A nanobody on the strand-and-loop face of bacterial ribosomal protein uL24

The surface covered by the binder is a shallow patch where several strands of the target meet two loops. It is made largely of small residues, with threonine and serine hydroxyls, exposed backbone and a few greasier spots. The target is bacterial uL24, a protein of the large ribosomal subunit, and the binder is a nanobody. Nothing here has been tested at the bench: the structures are computed, and so is every judgement about binding.

Target sequence: MYKRVKIRKGDTVKVIAGGNKGKTGTVMQVLRKDDRVLVENVNMVTKHVKPSPANPQGGIEKKEAPIHISNVMVVDASGNATRIGRRRGDDGKLVRYSKKSDQSLN

Starting nanobody sequence: QVQLVESGGGLVQAGGSLRLSCAASGSISSLLIMGWYRQAPGKERELVAAILVRSGSTYYADSVKGRFTISRDNAKNTVYLQMNSLKPEDTAVYYCAAGENIGEYDYWGQGTQVTVSS

This is the structural model for those sequences.
């Protein structure tokens, strides 16, 4: 049970600290072991790819590097960066909600 | 590059219901948010409801919460606004809007009139 990491793949997040502050993107992957996320087109780094059978020439590629979850906030459908709460829905299951708008997240 | 076409507006008595539809076409893969705005005569356009395309998370203005429901049909790229328990104050032109960035709506429909009579 991963209570600390409330961010899910598919969430829209805004970067709130560091060199990518202010950028917005979709969460591609949650790296739960490290409390980090990959955000589409955010925190791009240059990788030197060595030649291999799959890529005989190698070269230079740009990839998303992980961002710690403390440096991002989920953006709700009102357009605001928000913290996430959890509460029981009508069916008794826990659902995420925006603490800013007090409305449910999916 | 994105076109939005609304339908479902009309005249209804107070307490009644309407369902608005908004079909999106074109270069829709980059959309992050879709929503409904409304504008009554002499008033500023206001956000009524929105849905994040990827997560399905929704937002409602306080004036419509509990009465209106926004939903999306991914297969049809269509967003709906189910409007229940309508009040005369809900009378407005309703606009479908969509955006490629949070807090910005780049594409707008032509609007559909909703009139709620006493």
């Amino acid at each position: 049970m991963y209570k600390r990491v409330k961010i899910r793949k598919g969430d829209t997040v805004k970067v709130i600290a560091g060199g990518n502050k202010g950028k917005t993107g979709t969460v591609m992957q949650v790296l739960r072991k490290d409390d980090r996320v990959l955000v589409e087109n955010v925190n791009m780094v240059t990788k030197h790819v060595k030649p291999s059978p799959a890529n005989p020439q190698g070269g230079i590629e740009k990839k998303e590097a992980p961002i710690h979850i403390s440096n991002v906030m989920v953006v709700d459908a009102s357009g605001n960066a928000t913290r996430i709460g959890r509460r029981r829905g009508d069916d008794g299951k826990l659902v995420r909600y925006s603490k800013k708008s007090d409305q449910s997240l999916n | 590059q994105v076109q939005l076409v609304e339908s479902g507006g009309g005249l209804v008595q107070a307490g009644g219901s309407l369902r608005l539809s908004c079909a999106a076409s074109g270069s829709i893969s980059s959309l992050l948010i879709m929503g409904w705005y409304r504008q009554a005569p002499g008033k500023e356009r206001e956000l009524v409801a929105a849905i994040l395309v990827r997560s399905g998370s929704t937002y409602y203005a306080d004036s419509v919460k509990g009465r209106f429901t926004i939903s999306r049909d991914n297969a049809k790229n269509t967003v709906y606004l189910q409007m229940n328990s309508l009040k005369p104050e809900d009378t407005a032109v309703y606009y479908c809007a969509a955006g490629e960035n949070i807090g910005e709506y780049d594409y707008w429909g032509q609007g559909t009139q909703v009139t709620v009579s006493s």

Binder residues are numbered sequentially along the chain. In the starting model, CDR2 covers most of the patch. Leu52 packs on the target's Asp76 and Ala77, Arg54 forms a salt bridge with Glu40 and packs on Thr26, and Tyr59 lies across Ala77, Ser78, Ser101 and Gln103. At the target's Asn106, the backbone of Gly56 and the side chain of Ser57 each make a hydrogen bond. From CDR1, Ile33 packs on Ala77; from CDR3, Ile102 packs on Thr12, Val75 and Gly79. Each mutant below is built on the current lead, which at first is this starting design.

The first mutant combines two CDR2 swaps, Arg54→Tyr and Tyr59→Thr. In the event of this pair, affinity for the target will probably decrease. Arg54 gives up a charge that pairs with the target's Glu40, and Tyr59 gives up a broad aromatic surface; neither replacement is placed reliably by the model. Loss of charge and of contact area may both matter, but the pair cannot say which counts more. The starting design stays the current lead.

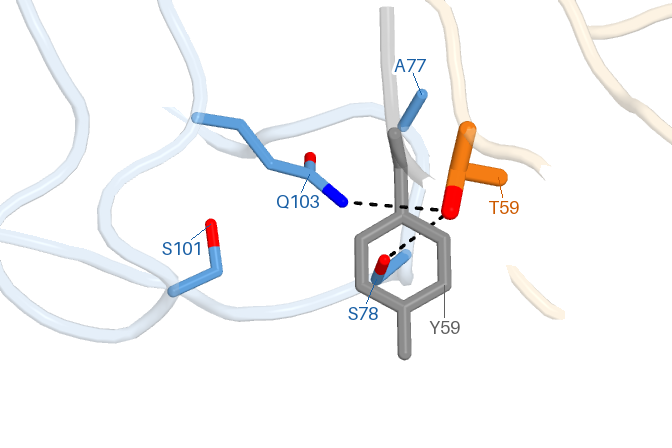
Close-up of Tyr59→Thr, with the old side chain in gray, the new one in orange and the target's Ala77, Ser78, Ser101 and Gln103 in blue. Only one of the repeated predictions is pictured each time, with dashes for its possible hydrogen bonds; the discussion ignores those that don't recur across predictions.

The next mutant carries Thr58→His, also in CDR2. Binding of the binder after this swap is predicted to be worse than that of the current lead. Thr58 only grazes the target's Ala77, Gln103 and Ser104, and the position of His58 is uncertain. Such light contacts do not explain the loss. The lead is unchanged.

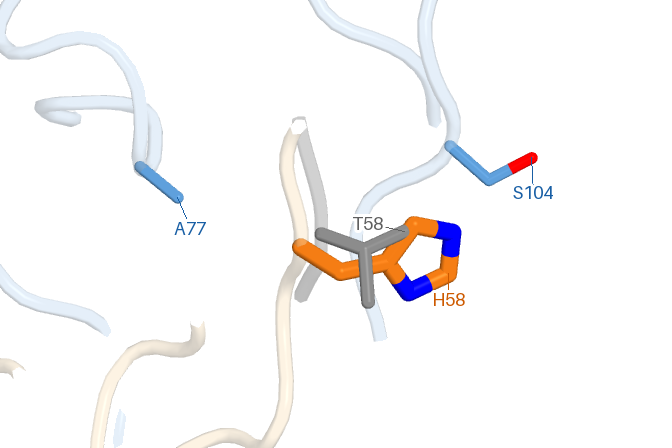
Close-up of Thr58→His beside the target's Ala77 and Ser104.

Tyr59→Gly then tests the aromatic position alone. Predicted affinity class for this swap: unaltered. Gly59 keeps only a faint touch on the target's Ala77 and Gln103, and the neighbouring contacts of Tyr60 and Lys65 with Gln103 disappear too. The model therefore shows a thinner interface without a matching penalty, and the contacts do not explain why. With no gain to carry forward, the lead keeps Tyr59.

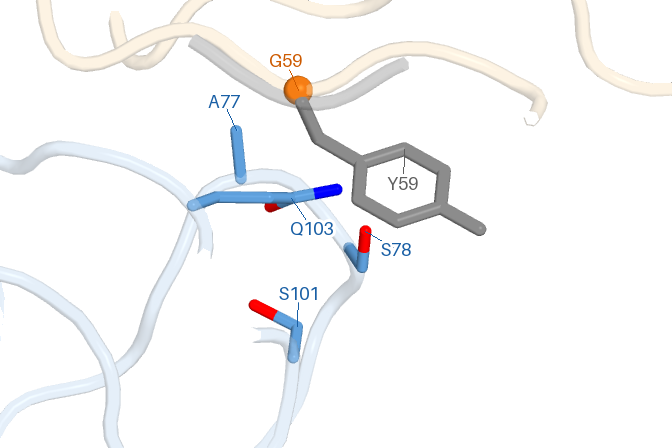
Close-up of Tyr59→Gly with the target's Ala77, Ser78, Ser101 and Gln103.

Ser57→Glu comes next. In the event of this swap, affinity for the target will probably decrease sharply. The side chain of Ser57 hydrogen-bonds to the backbone of the target's Asn106 and packs on Leu105, whereas Glu57 has no dependable placement. A likely reason is that the longer, charged side chain cannot take over the role of a small hydroxyl. Ser57 stays in the lead.

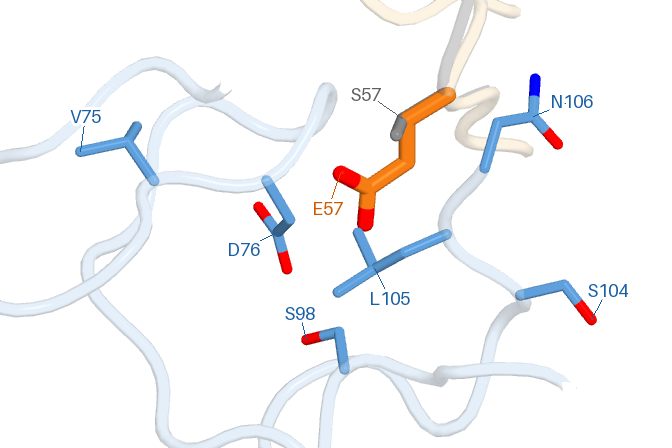
Close-up of Ser57→Glu, laid onto the earlier design's pose, with the target's Val75, Asp76, Ser98, Ser104, Leu105 and Asn106.

Another double mutant joins Leu52→Lys to Gly56→Asn. Binding of the binder after both swaps is predicted to be far worse than that of the current lead. Leu52 offers a greasy side chain to the target's Asp76 and Ala77, and the backbone of Gly56 hydrogen-bonds to Asn106; the model settles on no clear position for either newcomer. Lysine's charge may suit the contact with Ala77 poorly, though the two effects cannot be separated here. Neither swap is kept.

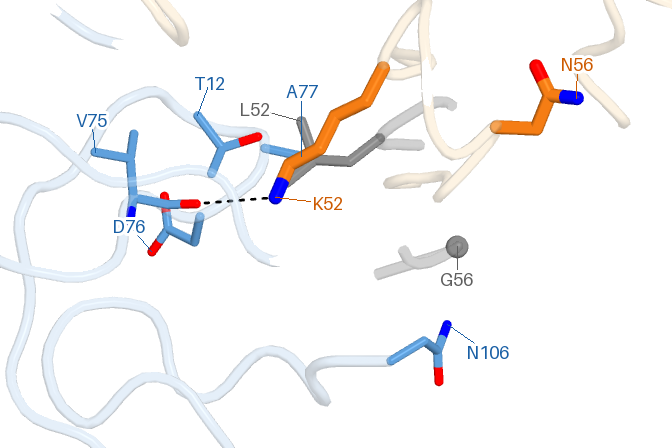
Close-up of Leu52→Lys and Gly56→Asn with the target's Thr12, Val75, Asp76, Ala77 and Asn106.

Arg54→Ala is paired with Glu100→Arg in CDR3. Predicted affinity class for the pair: improved. Ala54 abandons the salt bridge with the target's Glu40 and only skims Gly10 and Thr26, while residue 100 has no steady contact with the target before or after. The contacts thus give no reason for the gain, and the credit cannot be divided between the swaps. Both are carried forward, and this mutant becomes the current lead.

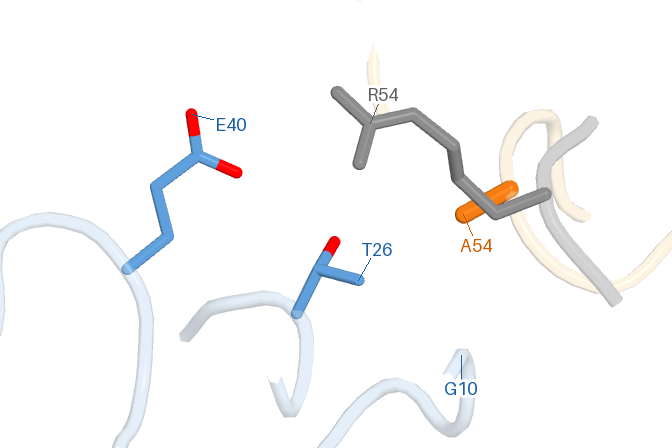
Close-up of Arg54→Ala with the target's Gly10, Thr26 and Glu40.

On this background, Thr58→Asn returns to the edge of CDR2. In the event of this swap, affinity for the target will probably fall a long way. Thr58 again makes only light contact with Ala77, Gln103 and Ser104 of the target, and Asn58 is not confidently positioned. Asparagine is polar and of modest size, so neither bulk nor lost polarity is an obvious explanation. The lead keeps Thr58.

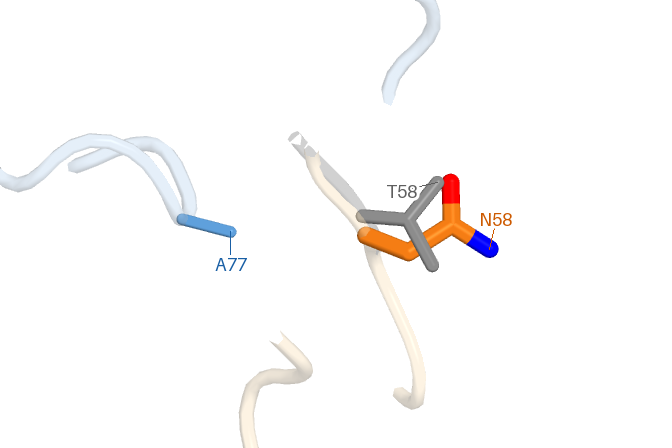
Close-up of Thr58→Asn beside the target's Ala77.

Gly103→Leu alters CDR3. Binding of the binder after this swap is predicted to be far worse than that of the current lead. Gly103 lies lightly against the target's Gly79, and the model cannot settle where Leu103 goes. A plausible reason is size, since leucine puts a bulky side chain where there was none. Gly103 remains.

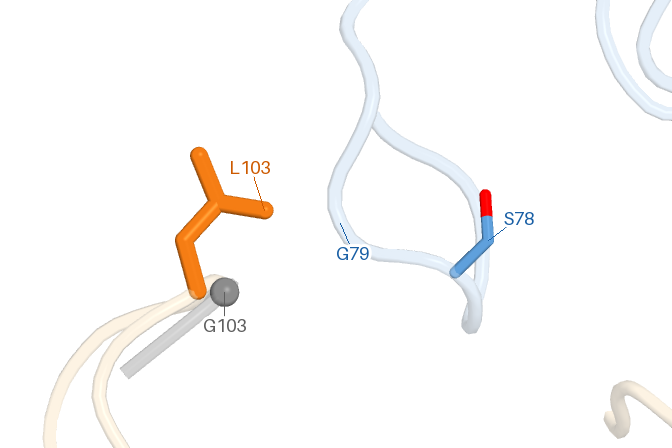
Close-up of Gly103→Leu with the target's Ser78 and Gly79.

Gly56→Tyr isolates a position seen earlier only in a pair. Predicted affinity class for this swap: strongly compromised. The backbone of Gly56 hydrogen-bonds to the target's Asn106, a contact not confidently recovered with Tyr56. The large aromatic ring may disturb the loop that presents this backbone. The lead retains glycine.

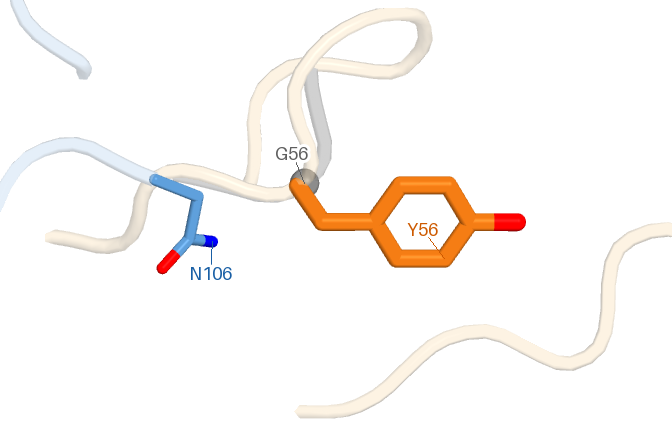
Close-up of Gly56→Tyr beside the target's Asn106.

Ser57→Phe puts an aromatic ring at the serine position. In the event of this swap, affinity for the target will probably drop severely. Phe57 could in principle offer more greasy surface to the target's Leu105, but it has no hydroxyl to hydrogen-bond to the backbone of Asn106, and its pose is unclear. Losing that small polar group is the likelier problem. Ser57 stays.

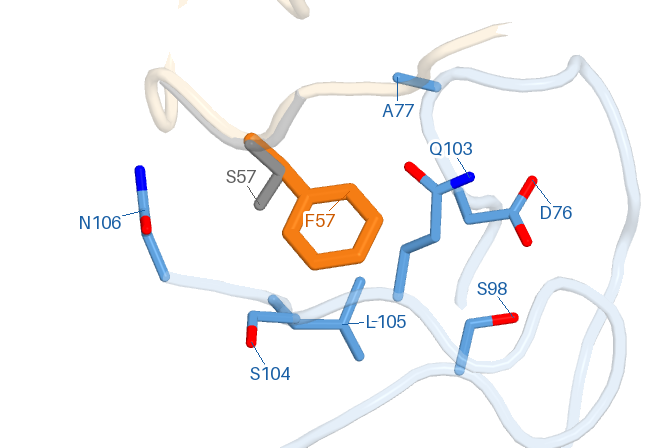
Close-up of Ser57→Phe, laid onto the earlier design's pose, with the target's Asp76, Ala77, Ser98, Gln103, Ser104, Leu105 and Asn106.

Ser55→Thr is a small change in the same loop. Binding of the binder after this swap is predicted to be far worse than that of the current lead. In the lead, the backbone of Ser55 hydrogen-bonds to the target's Asn106; with Thr55, no reliable arrangement emerges. Threonine keeps the hydroxyl, so the added bulk may be what the loop resists. Ser55 is retained.

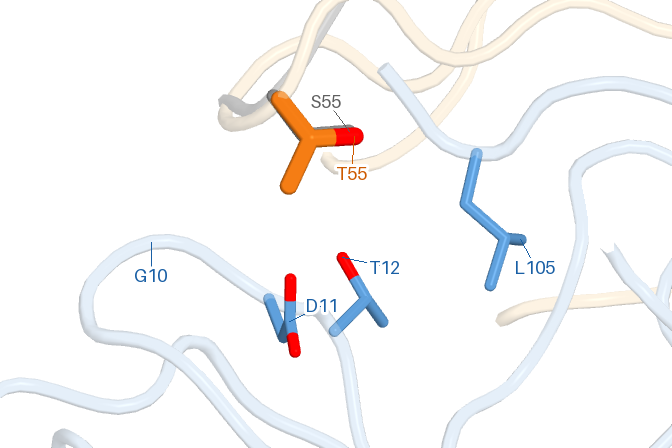
Close-up of Ser55→Thr with the target's Gly10, Asp11, Thr12 and Leu105.

Leu52→Phe exchanges one greasy side chain for another. Predicted affinity class for this swap: compromised. Leu52 packs on the target's Asp76 and Ala77, and the model is unsure where Phe52 would sit. Since both residues are hydrophobic, the larger, rigid ring may simply fit less well than leucine. The lead does not change.

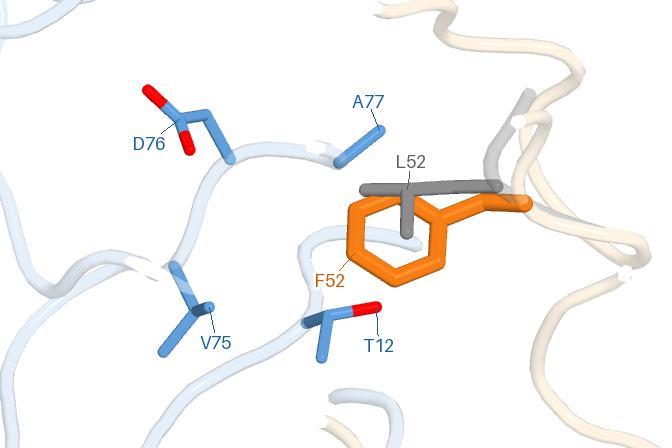
Close-up of Leu52→Phe with the target's Thr12, Val75, Asp76 and Ala77.

Ser55→Leu goes further in size and removes the hydroxyl. In the event of this swap, affinity for the target will probably decrease greatly. The backbone hydrogen bond from residue 55 to the target's Asn106 is no longer confidently seen. As with threonine, extra bulk may be the difficulty, here joined by a loss of polarity. Ser55 remains in the lead.

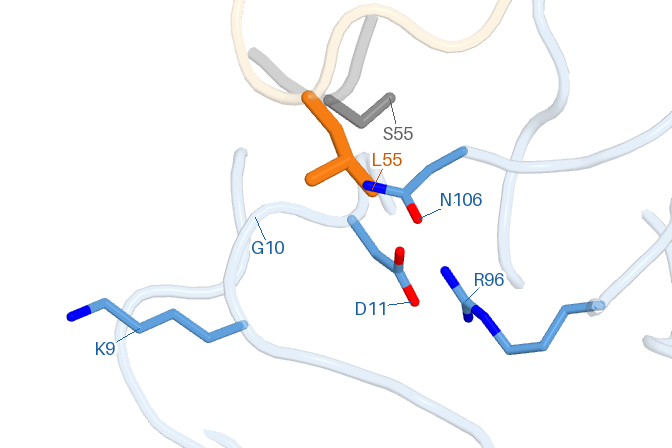
Close-up of Ser55→Leu with the target's Lys9, Gly10, Asp11, Arg96 and Asn106.

Ser57→Leu tries an aliphatic side chain facing the target's Leu105. Binding of the binder after this swap is predicted to be far worse than that of the current lead. Leu57 cannot make the side-chain hydrogen bond to the backbone of Asn106, and its placement is doubtful. Greasy character apparently does not compensate for the missing hydroxyl. Serine is kept.

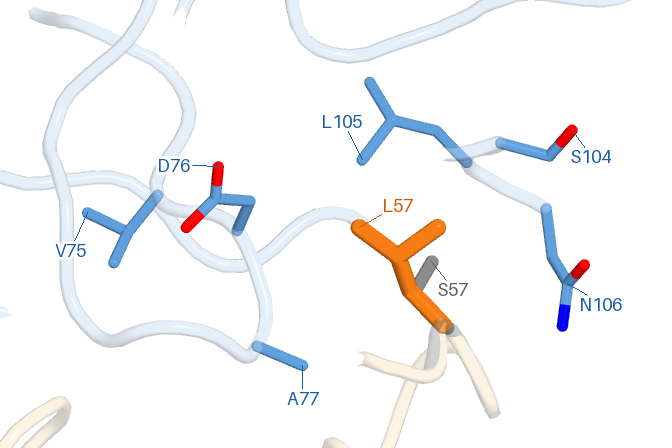
Close-up of Ser57→Leu, laid onto the earlier design's pose, with the target's Val75, Asp76, Ala77, Ser104, Leu105 and Asn106.

Ala54→Asn and Tyr59→Thr are made together. Predicted affinity class for the pair: strongly compromised. Ala54 only brushes the target's Gly10 and Thr26, while Tyr59 packs on Ala77, Ser78, Ser101 and Gln103; neither new side chain has a trustworthy position. Lost aromatic surface may contribute, but glycine at 59 cost little on the earlier background, so the cause stays open. Neither swap is carried forward.

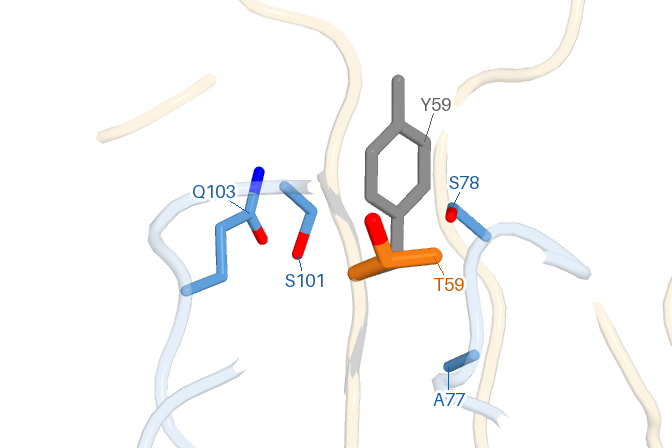
Close-up of Tyr59→Thr, laid onto the earlier design's pose, with the target's Ala77, Ser78, Ser101 and Gln103.

Ile33→Trp in CDR1 is combined with Thr58→Leu. In the event of this pair, affinity for the target will probably decrease by a wide margin. Ile33 packs on the small Ala77 of the target, which Thr58 also touches lightly, and the model places neither replacement with confidence. Both new side chains are larger, so crowding is possible, though the pair hides which one does the harm. The lead keeps Ile33 and Thr58.

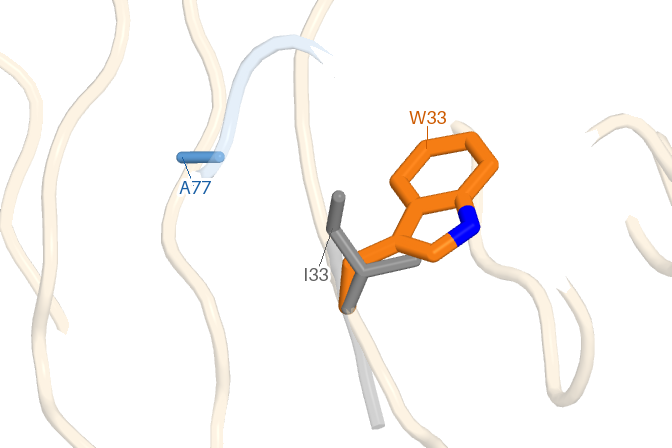
Close-up of Ile33→Trp, laid onto the earlier design's pose, beside the target's Ala77.

Ile102→Val trims a CDR3 side chain. Binding of the binder after this swap is predicted to be better than that of the current lead. Val102 gives up packing on the target's Thr12 but keeps Val75 and Gly79, packs on Thr24 and gains a backbone hydrogen bond to it. Neighbouring Asn101 also hydrogen-bonds to Thr24. The slightly smaller side chain may let CDR3 settle closer to this strand. The swap is carried forward in a new lead.

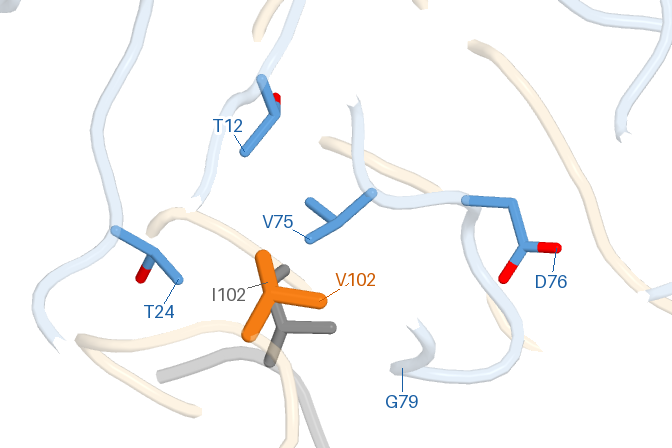
Close-up of Ile102→Val with the target's Thr12, Thr24, Val75, Asp76 and Gly79.

Gly99→Ser also lies in CDR3. Predicted affinity class for this swap: improved. Residue 99 has no steady contact with the target in either form, yet elsewhere Leu52 gains packing on Thr12 and Ser57 on Leu105. Any benefit is therefore probably indirect, and the contacts do not show how it arises. Ser99 joins the lead.

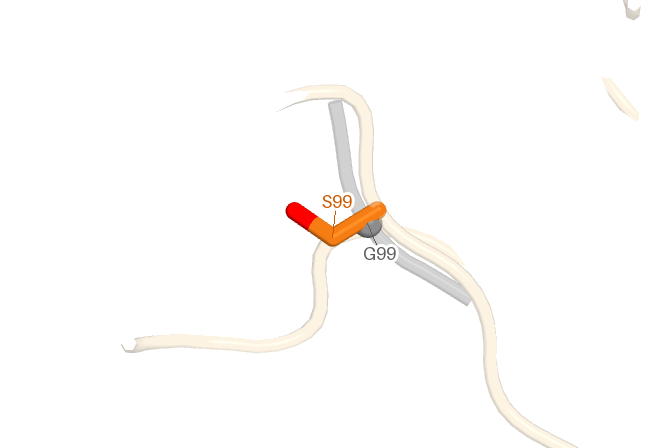
Close-up of Gly99→Ser, with no target residue near enough to be drawn.

This last mutant is the best design overall, with predicted binding far better than that of the start. It carries Arg54→Ala, Gly99→Ser, Glu100→Arg and Ile102→Val, and its interface is modelled with confidence.

Final nanobody sequence: QVQLVESGGGLVQAGGSLRLSCAASGSISSLLIMGWYRQAPGKERELVAAILVASGSTYYADSVKGRFTISRDNAKNTVYLQMNSLKPEDTAVYYCAASRNVGEYDYWGQGTQVTVSS

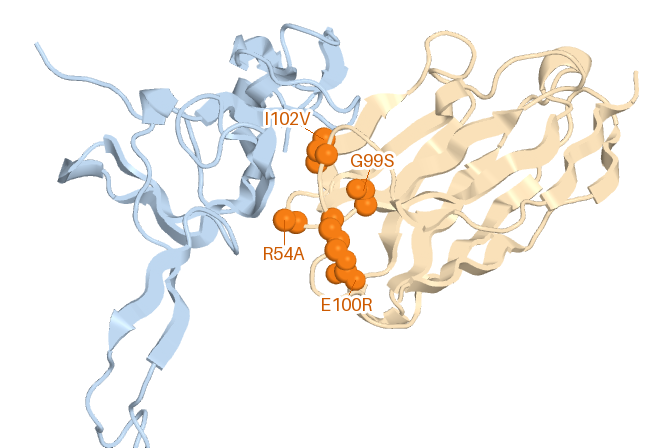
The whole final complex, with the target in pale blue, the binder in pale orange and the side chains that differ from the start as orange spheres.

What this target wants, as far as the predictions favor anything, is a compact CDR2 held at Asn106. Ser57 should stay a small hydroxyl residue: acidic, aromatic and aliphatic replacements all fare far worse. Ser55 and Gly56 offer backbone hydrogen bonds to the same target residue, and bulkier side chains there are best avoided. Position 52 favors leucine against Asp76 and Ala77; phenylalanine is predicted to be worse, and lysine fails in a pair. Thr58 is best left alone, although its light contacts do not explain why. In CDR3, valine at 102 suits the surface around Thr24, Val75 and Gly79, and Gly103 should not become leucine. Serine at 99 is favored without a direct contact to account for it. Other lessons are looser. Alanine at 54 and arginine at 100 help only as a pair, so neither has proven value alone. Ile33 packs well on Ala77, but tryptophan there is tried only alongside another swap. Tyr59 covers a wide area, yet glycine alone is predicted to bind about equally, and threonine appears only in losing pairs; its importance remains unsettled.